# Shaping a minibinder against an anti-sigma factor antagonist

The target is an anti-sigma factor antagonist, a type of bacterial protein that helps regulate transcription.

Target sequence: MRHQPAPLTRHLRVRRERAYTVLEFHGEIDIAAAAEIAPHLERETDRPEALIVLDLGRIEFFDCSGLRLLCRARQRVLDRGGRLHLVCTHPLTLRVLRITGLTRLLPPHPTVGAALEQTEAACGPG

Starting binder, 66 residues with three helices: SRSITLSQLIDLLAQEFVDLLRELYGGAITEEELEGARQFYKRFARDGYPEVFARQLAKVNAVLAQ

Co-folded model of the target and the binder:
Amino acid sequence: MRHQPAPLTRHLRVRRERAYTVLEFHGEIDIAAAAEIAPHLERETDRPEALIVLDLGRIEFFDCSGLRLLCRARQRVLDRGGRLHLVCTHPLTLRVLRITGLTRLLPPHPTVGAALEQTEAACGPG
Amino acid sequence: SRSITLSQLIDLLAQEFVDLLRELYGGAITEEELEGARQFYKRFARDGYPEVFARQLAKVNAVLAQ
Repeated sequence: MRHQPAPLTRHLRVRRERAYTVLEFHGEIDIAAAAEIAPHLERETDRPEALIVLDLGRIEFFDCSGLRLLCRARQRVLDRGGRLHLVCTHPLTLRVLRITGLTRLLPPHPTVGAALEQTEAACGPG
Repeated sequence: SRSITLSQLIDLLAQEFVDLLRELYGGAITEEELEGARQFYKRFARDGYPEVFARQLAKVNAVLAQ
């Protein structure tokens, strides 16, 4: 049963991957879901030098309440010397990130593996 | 009435989107840019993802009916 995500709420699960805490968002992240998620996200990002992945790979909907959570989590992690990565393939959310300019602050990756691999390696073969 | 239309839901969500952008960028974003973002959000919601927003509408209207 190792590496299985553990539920924190019905919309948020947690697991470890390498040194990172992976927070998996699930389902429809509306204002009520965001309110349930917020205290757990704050707890995980409150730690000094936290290593966080926000994984949106299983969302079905994500509104501005969710975007606000992401931005606040990023700021909290950076203020404490940590690192934070975003995983997102949800087309509507990606378009919203693009038009808001948030892709510069929260570059989306297609998988957790890609997020961790690309930030560690700038050089490919050659 | 204890229900809203899809158009009303999308208008509300588009306004929340504009409010978020205003909070994030403050004076660095113009009112023209905010209006562009509002219209872009409404178009994407209405034309690109009608099934997603219809599901959200049903949830909202279920709450309003209580």

The site on the target is largely helical. One stretch supplies C64, L67, R68 and C71, and another supplies P91, L92, R95, V96, I99, T100 and L102, so both mix nonpolar surface with a positive charge. Loops add the aromatic F61 and acidic residues including E28 and D30.

All structures described here, and all gains and losses in binding, are estimates from computation rather than measurements. Each step is compared with the parent, meaning the best design up to that point.

## 1. Y49L

With Y49L, the modelled interaction gets weaker. In the parent, this loop tyrosine rests against the target's L92 and hydrogen bonds to its backbone. Leucine has no hydroxyl to make that bond, which may explain the loss, but the variant cannot be placed reliably on the target. The starting design remains the parent.

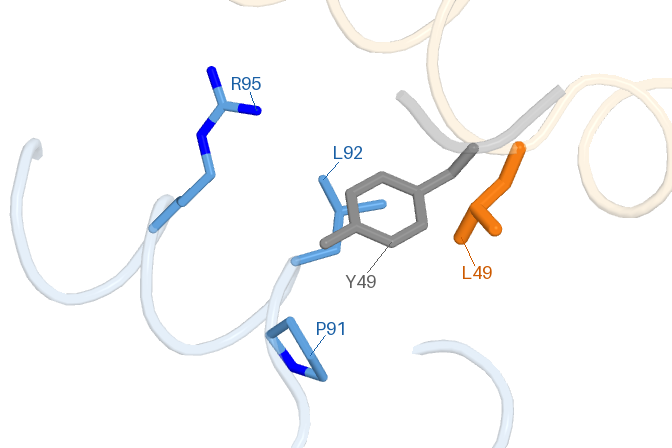
Y49L near target P91, L92 and R95, with the old side chain gray, the new one orange and the target's residues blue. In every panel, a dashed line is a polar contact in that particular model; the text goes by what most predictions agree on, which may be fewer bonds.

## 2. R55A

R55A, in helix 3, weakens the modelled interaction and is set aside. The arginine forms a salt bridge with the target's E28, and alanine has neither the charge nor the reach to replace it. Losing that pair is a plausible cause, although the variant's binding geometry is uncertain.

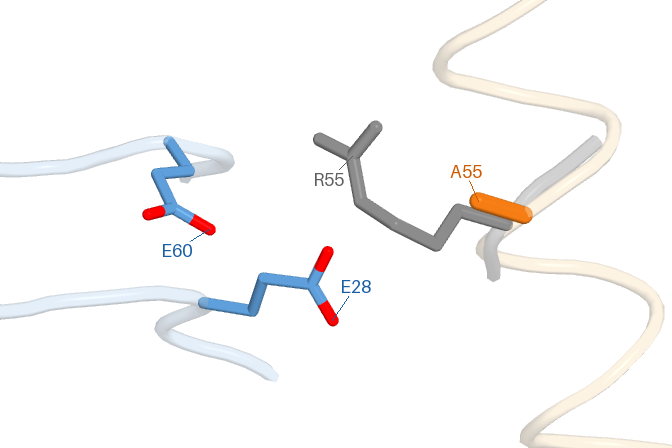
R55A near target E28 and E60, with the variant laid onto the parent's pose.

## 3. E16D and F40W

Together, E16D and F40W make the modelled interaction much stronger. In helix 1, the shorter D16 keeps the glutamate's contact with target C64 and adds a salt bridge to target R68. In helix 2, F40 touches the target's I99, while the larger W40 also reaches V96. Elsewhere, binder Q56 gains a hydrogen bond to target D30.

Better charge pairing and broader nonpolar contact could both contribute, and this step alone cannot divide the credit. Both edits pass into the new parent.

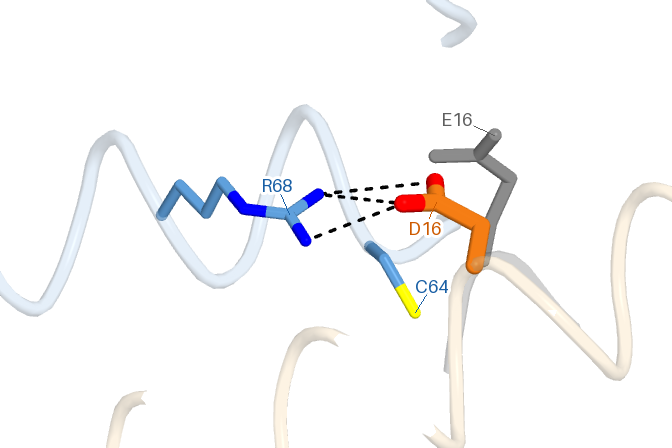
E16D with target C64 and R68.

## 4. G48E

The modelled interaction gets stronger with G48E, in helix 2. Glycine makes no consistent contact with the target, whereas glutamate forms a salt bridge with its R95. The new charge pair appears to outweigh a loss of packing between binder Y25 and target T100. The parent now carries D16, W40 and E48.

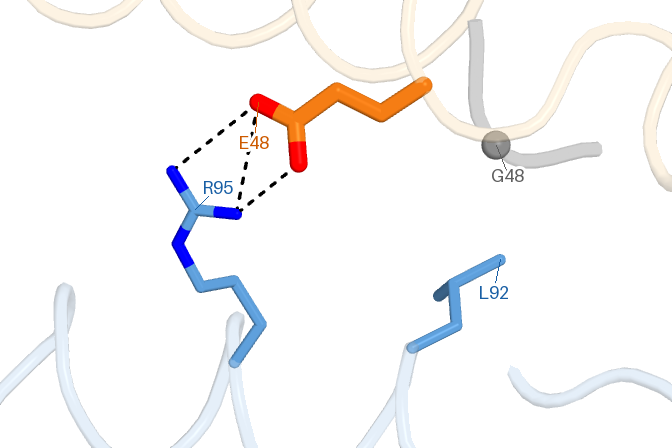
G48E with target L92 and R95.

## 5. L21V

L21V leaves the modelled interaction much weaker. From helix 1, leucine lies against the target's T100, which valine only grazes. Both side chains are nonpolar, but valine is shorter and less suited to a helix, so reach and helix stability may both matter. Binder Y25 regains its packing against T100 without making up the difference, and L21 stays.

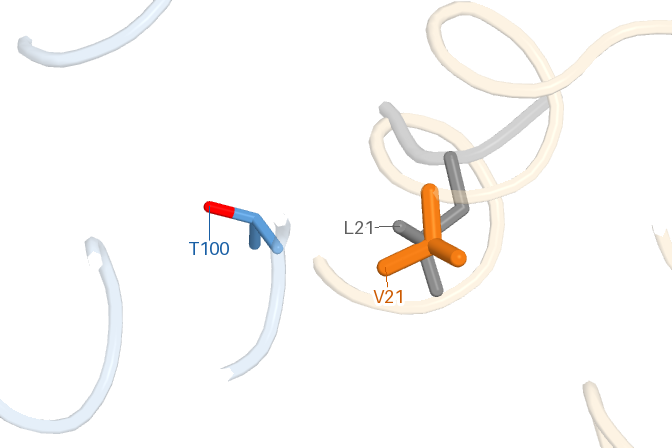
L21V with target T100.

## 6. L20A

After L20A, the modelled interaction is far weaker. This helix 1 leucine sits against the target's C64, L67 and R68. Alanine's methyl group loses L67 and only brushes the others, probably leaving a gap in the interface. Added contact between binder W40 and target V96 does not compensate, so the parent is unchanged.

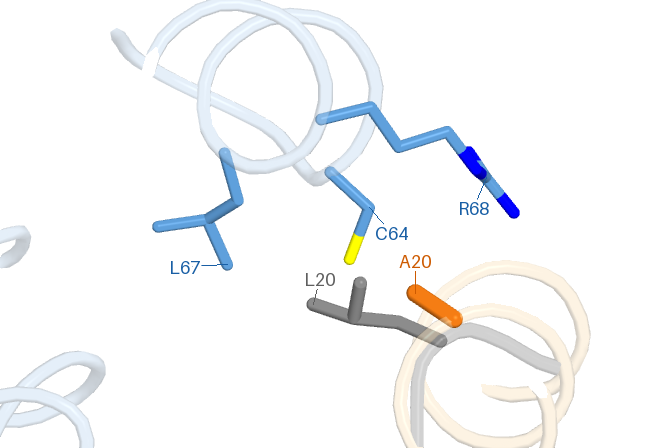
L20A with target C64, L67 and R68.

## 7. L20K and R55A

Combining L20K with R55A greatly weakens the modelled interaction, and neither edit is kept. No dependable bound arrangement emerges, so the reasoning must come from the parent. Lysine brings a positive charge to where leucine meets target C64, L67 and the already positive R68, while alanine cannot keep the salt bridge to target E28. R55A is unfavorable alone in step 2, but its share of this loss is unknown.

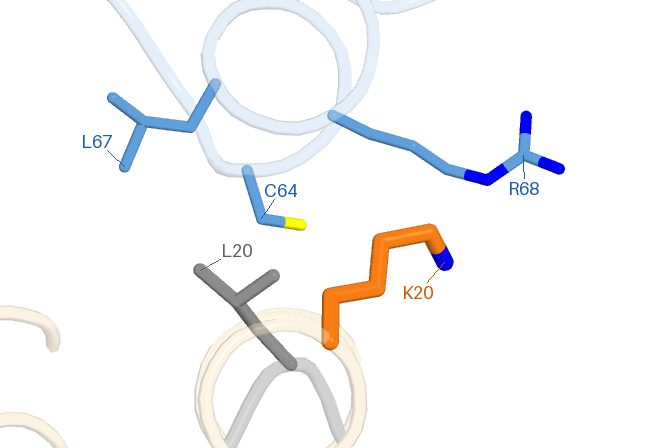
L20K with target C64, L67 and R68.

## 8. Y25Q

Y25Q, in helix 1, gives a much weaker modelled interaction. Tyrosine and glutamine both hydrogen bond to the backbone of target T100, so the contacts do not explain the result. One possibility is that the rigid tyrosine holds its donor in place at less cost than a flexible glutamine. The parent keeps Y25.

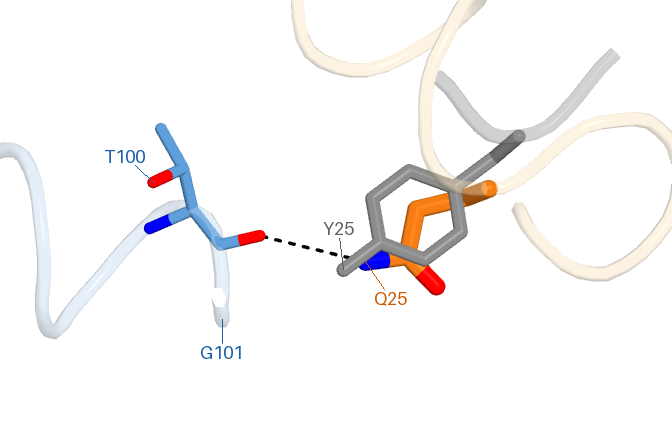
Y25Q with target T100 and G101.

## 9. L20A and V52L

When L20A is paired with V52L, the modelled interaction gets much weaker. A20 retains target C64 but loses L67 and R68. In helix 3, L52 keeps the valine's contact with target F61 but, despite being larger, loses L92. Other contacts shift too, with binder F17 and F44 giving up some packing while Y25 and W40 gain some.

L20A alone already causes a large predicted loss, so all we learn about V52L is that it does not rescue it. Both edits are dropped.

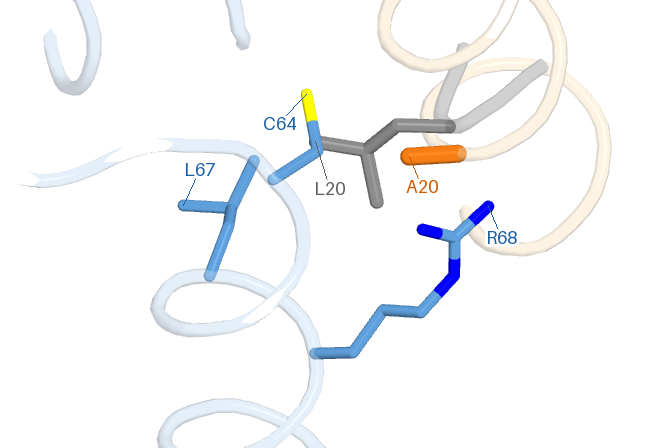
L20A, from the paired edits, with target C64, L67 and R68.

## 10. W40F

Restoring phenylalanine with W40F makes the modelled interaction far weaker. In the current parent, tryptophan spans the target's R95 and I99, while the smaller ring reaches only I99. Binder D16 picks up contact with target C64, but that is not enough. Because position 16 is unedited, this step isolates position 40 and suggests that the broad indole ring contributes in its own right. W40 is retained.

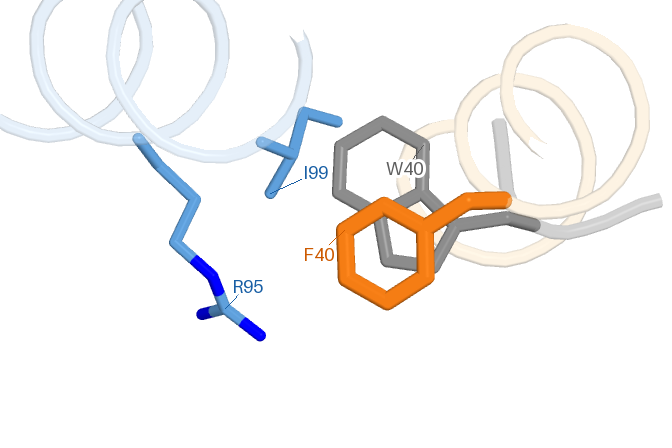
W40F with target R95 and I99.

## 11. Y49L

Made on the current parent, Y49L weakens the modelled interaction greatly. The loop tyrosine touches target L92, and leucine touches both L92 and F61. Binder Y25, W40 and E48 also gain contacts, while binder F17 loses target V96 and binder F44 loses target R95.

These mixed changes offer no clear explanation, and they show that an extra contact need not mean a better fit. Y49 stays.

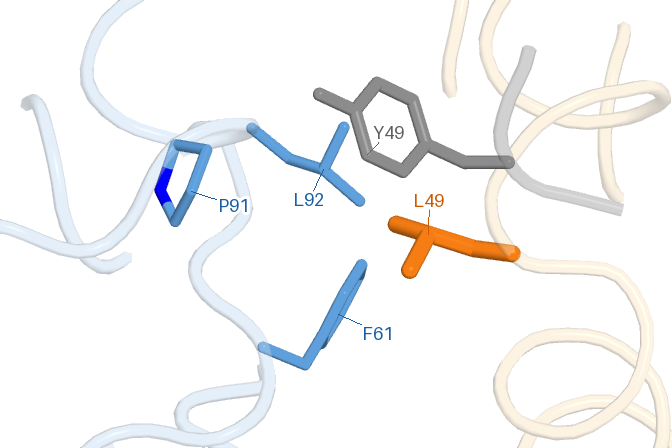
Y49L with target F61, P91 and L92.

## 12. Y25W

The modelled interaction gets weaker with Y25W. Tryptophan preserves the hydrogen bond to the backbone of target T100 and adds packing against T100 and G101, so again the contacts do not account for the loss. The penalty is smaller than for glutamine, suggesting that an aromatic ring helps here and that tyrosine has the more suitable shape. The edit is not kept.

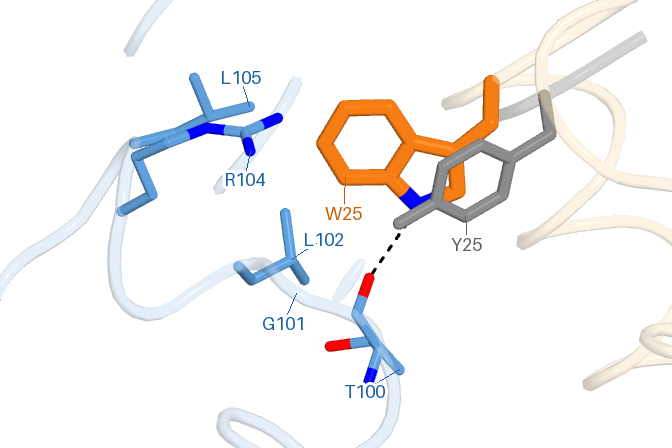
Y25W with target T100, G101, L102, R104 and L105.

## 13. E23D

Shortening a helix 1 side chain with E23D weakens the modelled interaction. Glutamate both lies along the target's R68 and forms a salt bridge with it, whereas aspartate keeps only the bridge. The extra methylene probably supplies useful packing, which a new contact between binder D16 and target C64 does not replace. E23 remains.

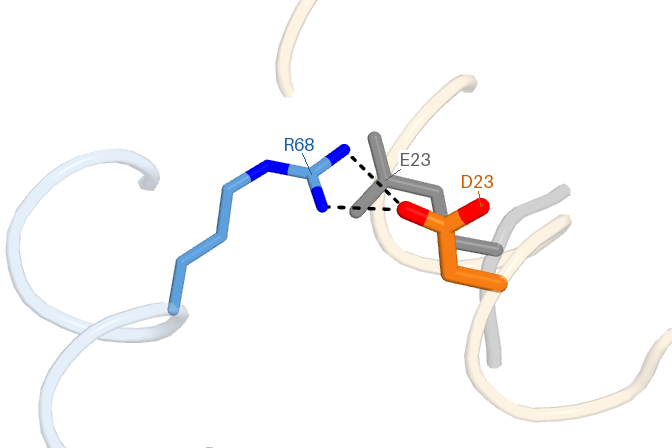
E23D with target R68.

## 14. L24M and Q56I

The pair L24M and Q56I produces a much weaker modelled interaction. In helix 1, M24 keeps the leucine's contact with target L102 and adds T100. In helix 3, I56 keeps the glutamine's contact with target F61 and adds E28. Binder Y25 gains packing with target T100, and binder F44 loses it with target R95.

Isoleucine may be unfavorable because it puts a nonpolar group beside an acid, but neither edit is tested alone. Neither is carried forward.

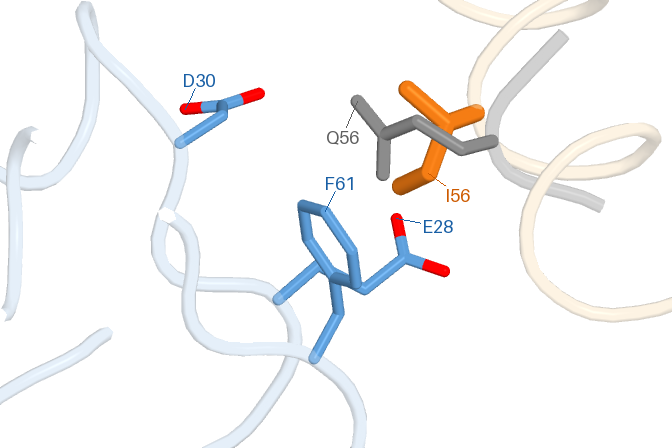
Q56I with target E28, D30 and F61.

## 15. Y49M and K59H

With Y49M and K59H, the modelled interaction becomes far weaker, and the parent stands. Methionine removes the loop's aromatic ring from beside target L92. In helix 3, the shorter and mostly neutral histidine is unlikely to reproduce the lysine's salt bridges to target E28 and D30. Either change could be responsible, and the variant's placement is too uncertain to show its contacts.

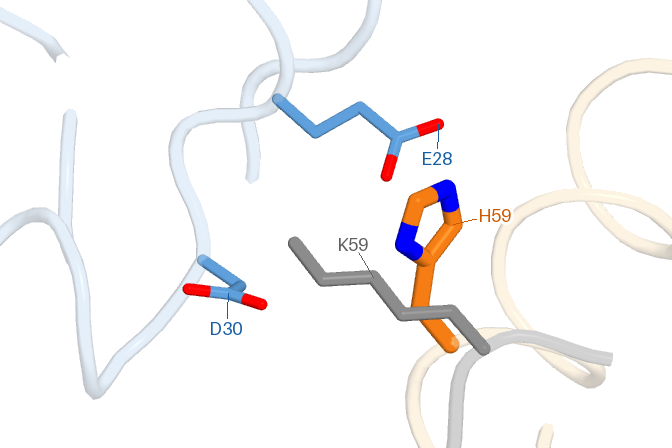
K59H near target E28 and D30, with the variant laid onto the parent's pose.

## 16. D16Q

D16Q sharply weakens the modelled interaction. The aspartate's salt bridge to target R68 gives way to glancing contacts with the target's I31, D63, C64, S65 and R68. A well-placed charge seems to be worth more than these light touches. Placement probably matters as well as charge, since the starting E16 does not form the bridge. D16 is kept.

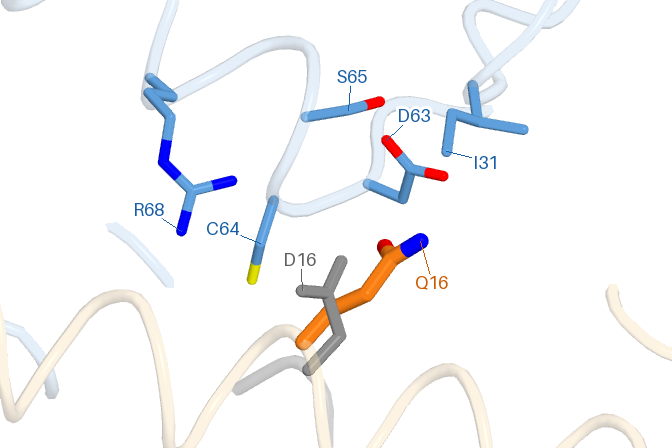
D16Q with target I31, D63, C64, S65 and R68.

## 17. E23H

Following E23H, the modelled interaction is weaker. The glutamate's packing and salt bridge with target R68 both disappear, and histidine finds no lasting partner on the target. Taken with E23D, this suggests that the position favors an acid long enough to lie along the arginine. The parent keeps E23.

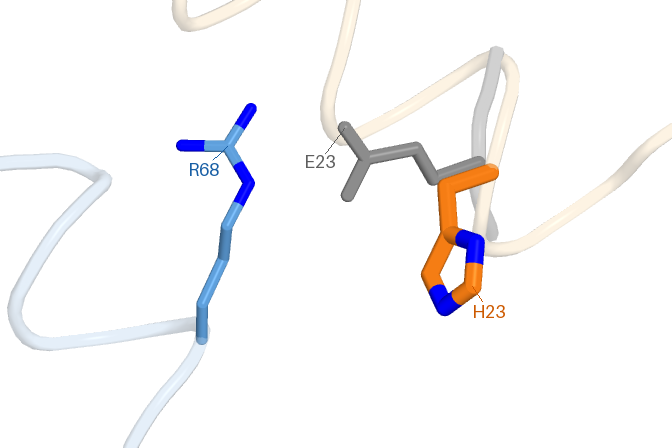
E23H with target R68.

## 18. L20F

L20F strengthens the modelled interaction and is carried forward. Phenylalanine keeps the leucine's contacts with target C64, L67 and R68 and extends to C71 and L102, although binder F17 loses target V96. The ring appears to fill space that leucine leaves open. A preference for nonpolar bulk also fits the losses seen with alanine and with the lysine-containing pair.

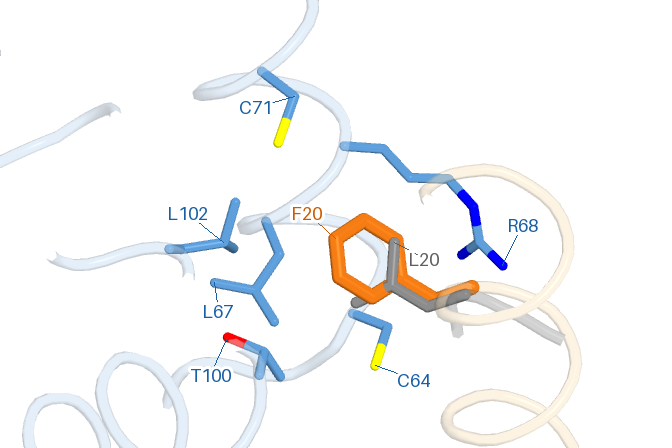
L20F with target C64, L67, R68, C71, T100 and L102.

## The resulting design

The best design of the series carries E16D, L20F, F40W and G48E. Its modelled interaction is much stronger than that of the start, and its interface is predicted with confidence.

Final sequence: SRSITLSQLIDLLAQDFVDFLRELYGGAITEEELEGARQWYKRFARDEYPEVFARQLAKVNAVLAQ

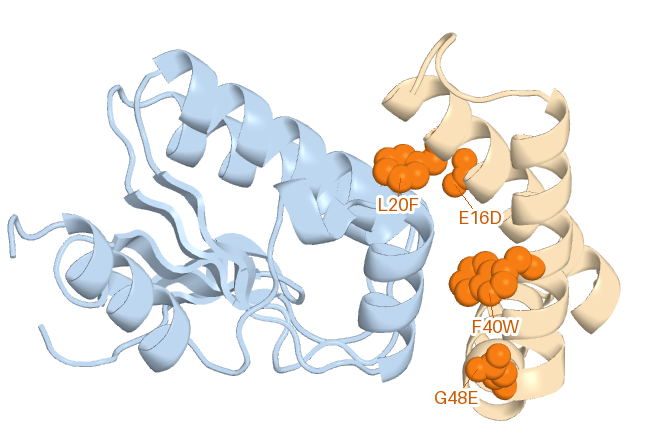
The whole final complex, with the target pale blue, the binder pale orange and the side chains that differ from the start as orange spheres.

## What this target wants from a binder

The predictions favor large nonpolar side chains against the target's helices. On the binder, that means phenylalanine at 20 reaching from target C64 to L102, leucine at 21 against target T100, and tryptophan at 40 across target R95 and I99. Tyrosine is preferred at binder positions 25 and 49, though the contacts do not fully say why. Binder F17, L24, F44, V52 and F53 complete the nonpolar surface, but none is varied alone.

Around that surface, the predictions favor complementary charges of suitable length. Binder D16 and E23 pair with target R68, and binder E48 pairs with target R95. At the target's acidic loop, binder K59 bridges E28 and D30, and binder Q56 hydrogen bonds to D30, although both are tested only in paired edits. Arginine is favored over alanine at binder position 55 in the starting design, even though its salt bridge is absent from the final model.

The changes to avoid, on these predictions, are shrinking binder positions 20, 21 or 40, replacing the tyrosines at 25 and 49, removing the charge at 16 or 23, and shortening E23.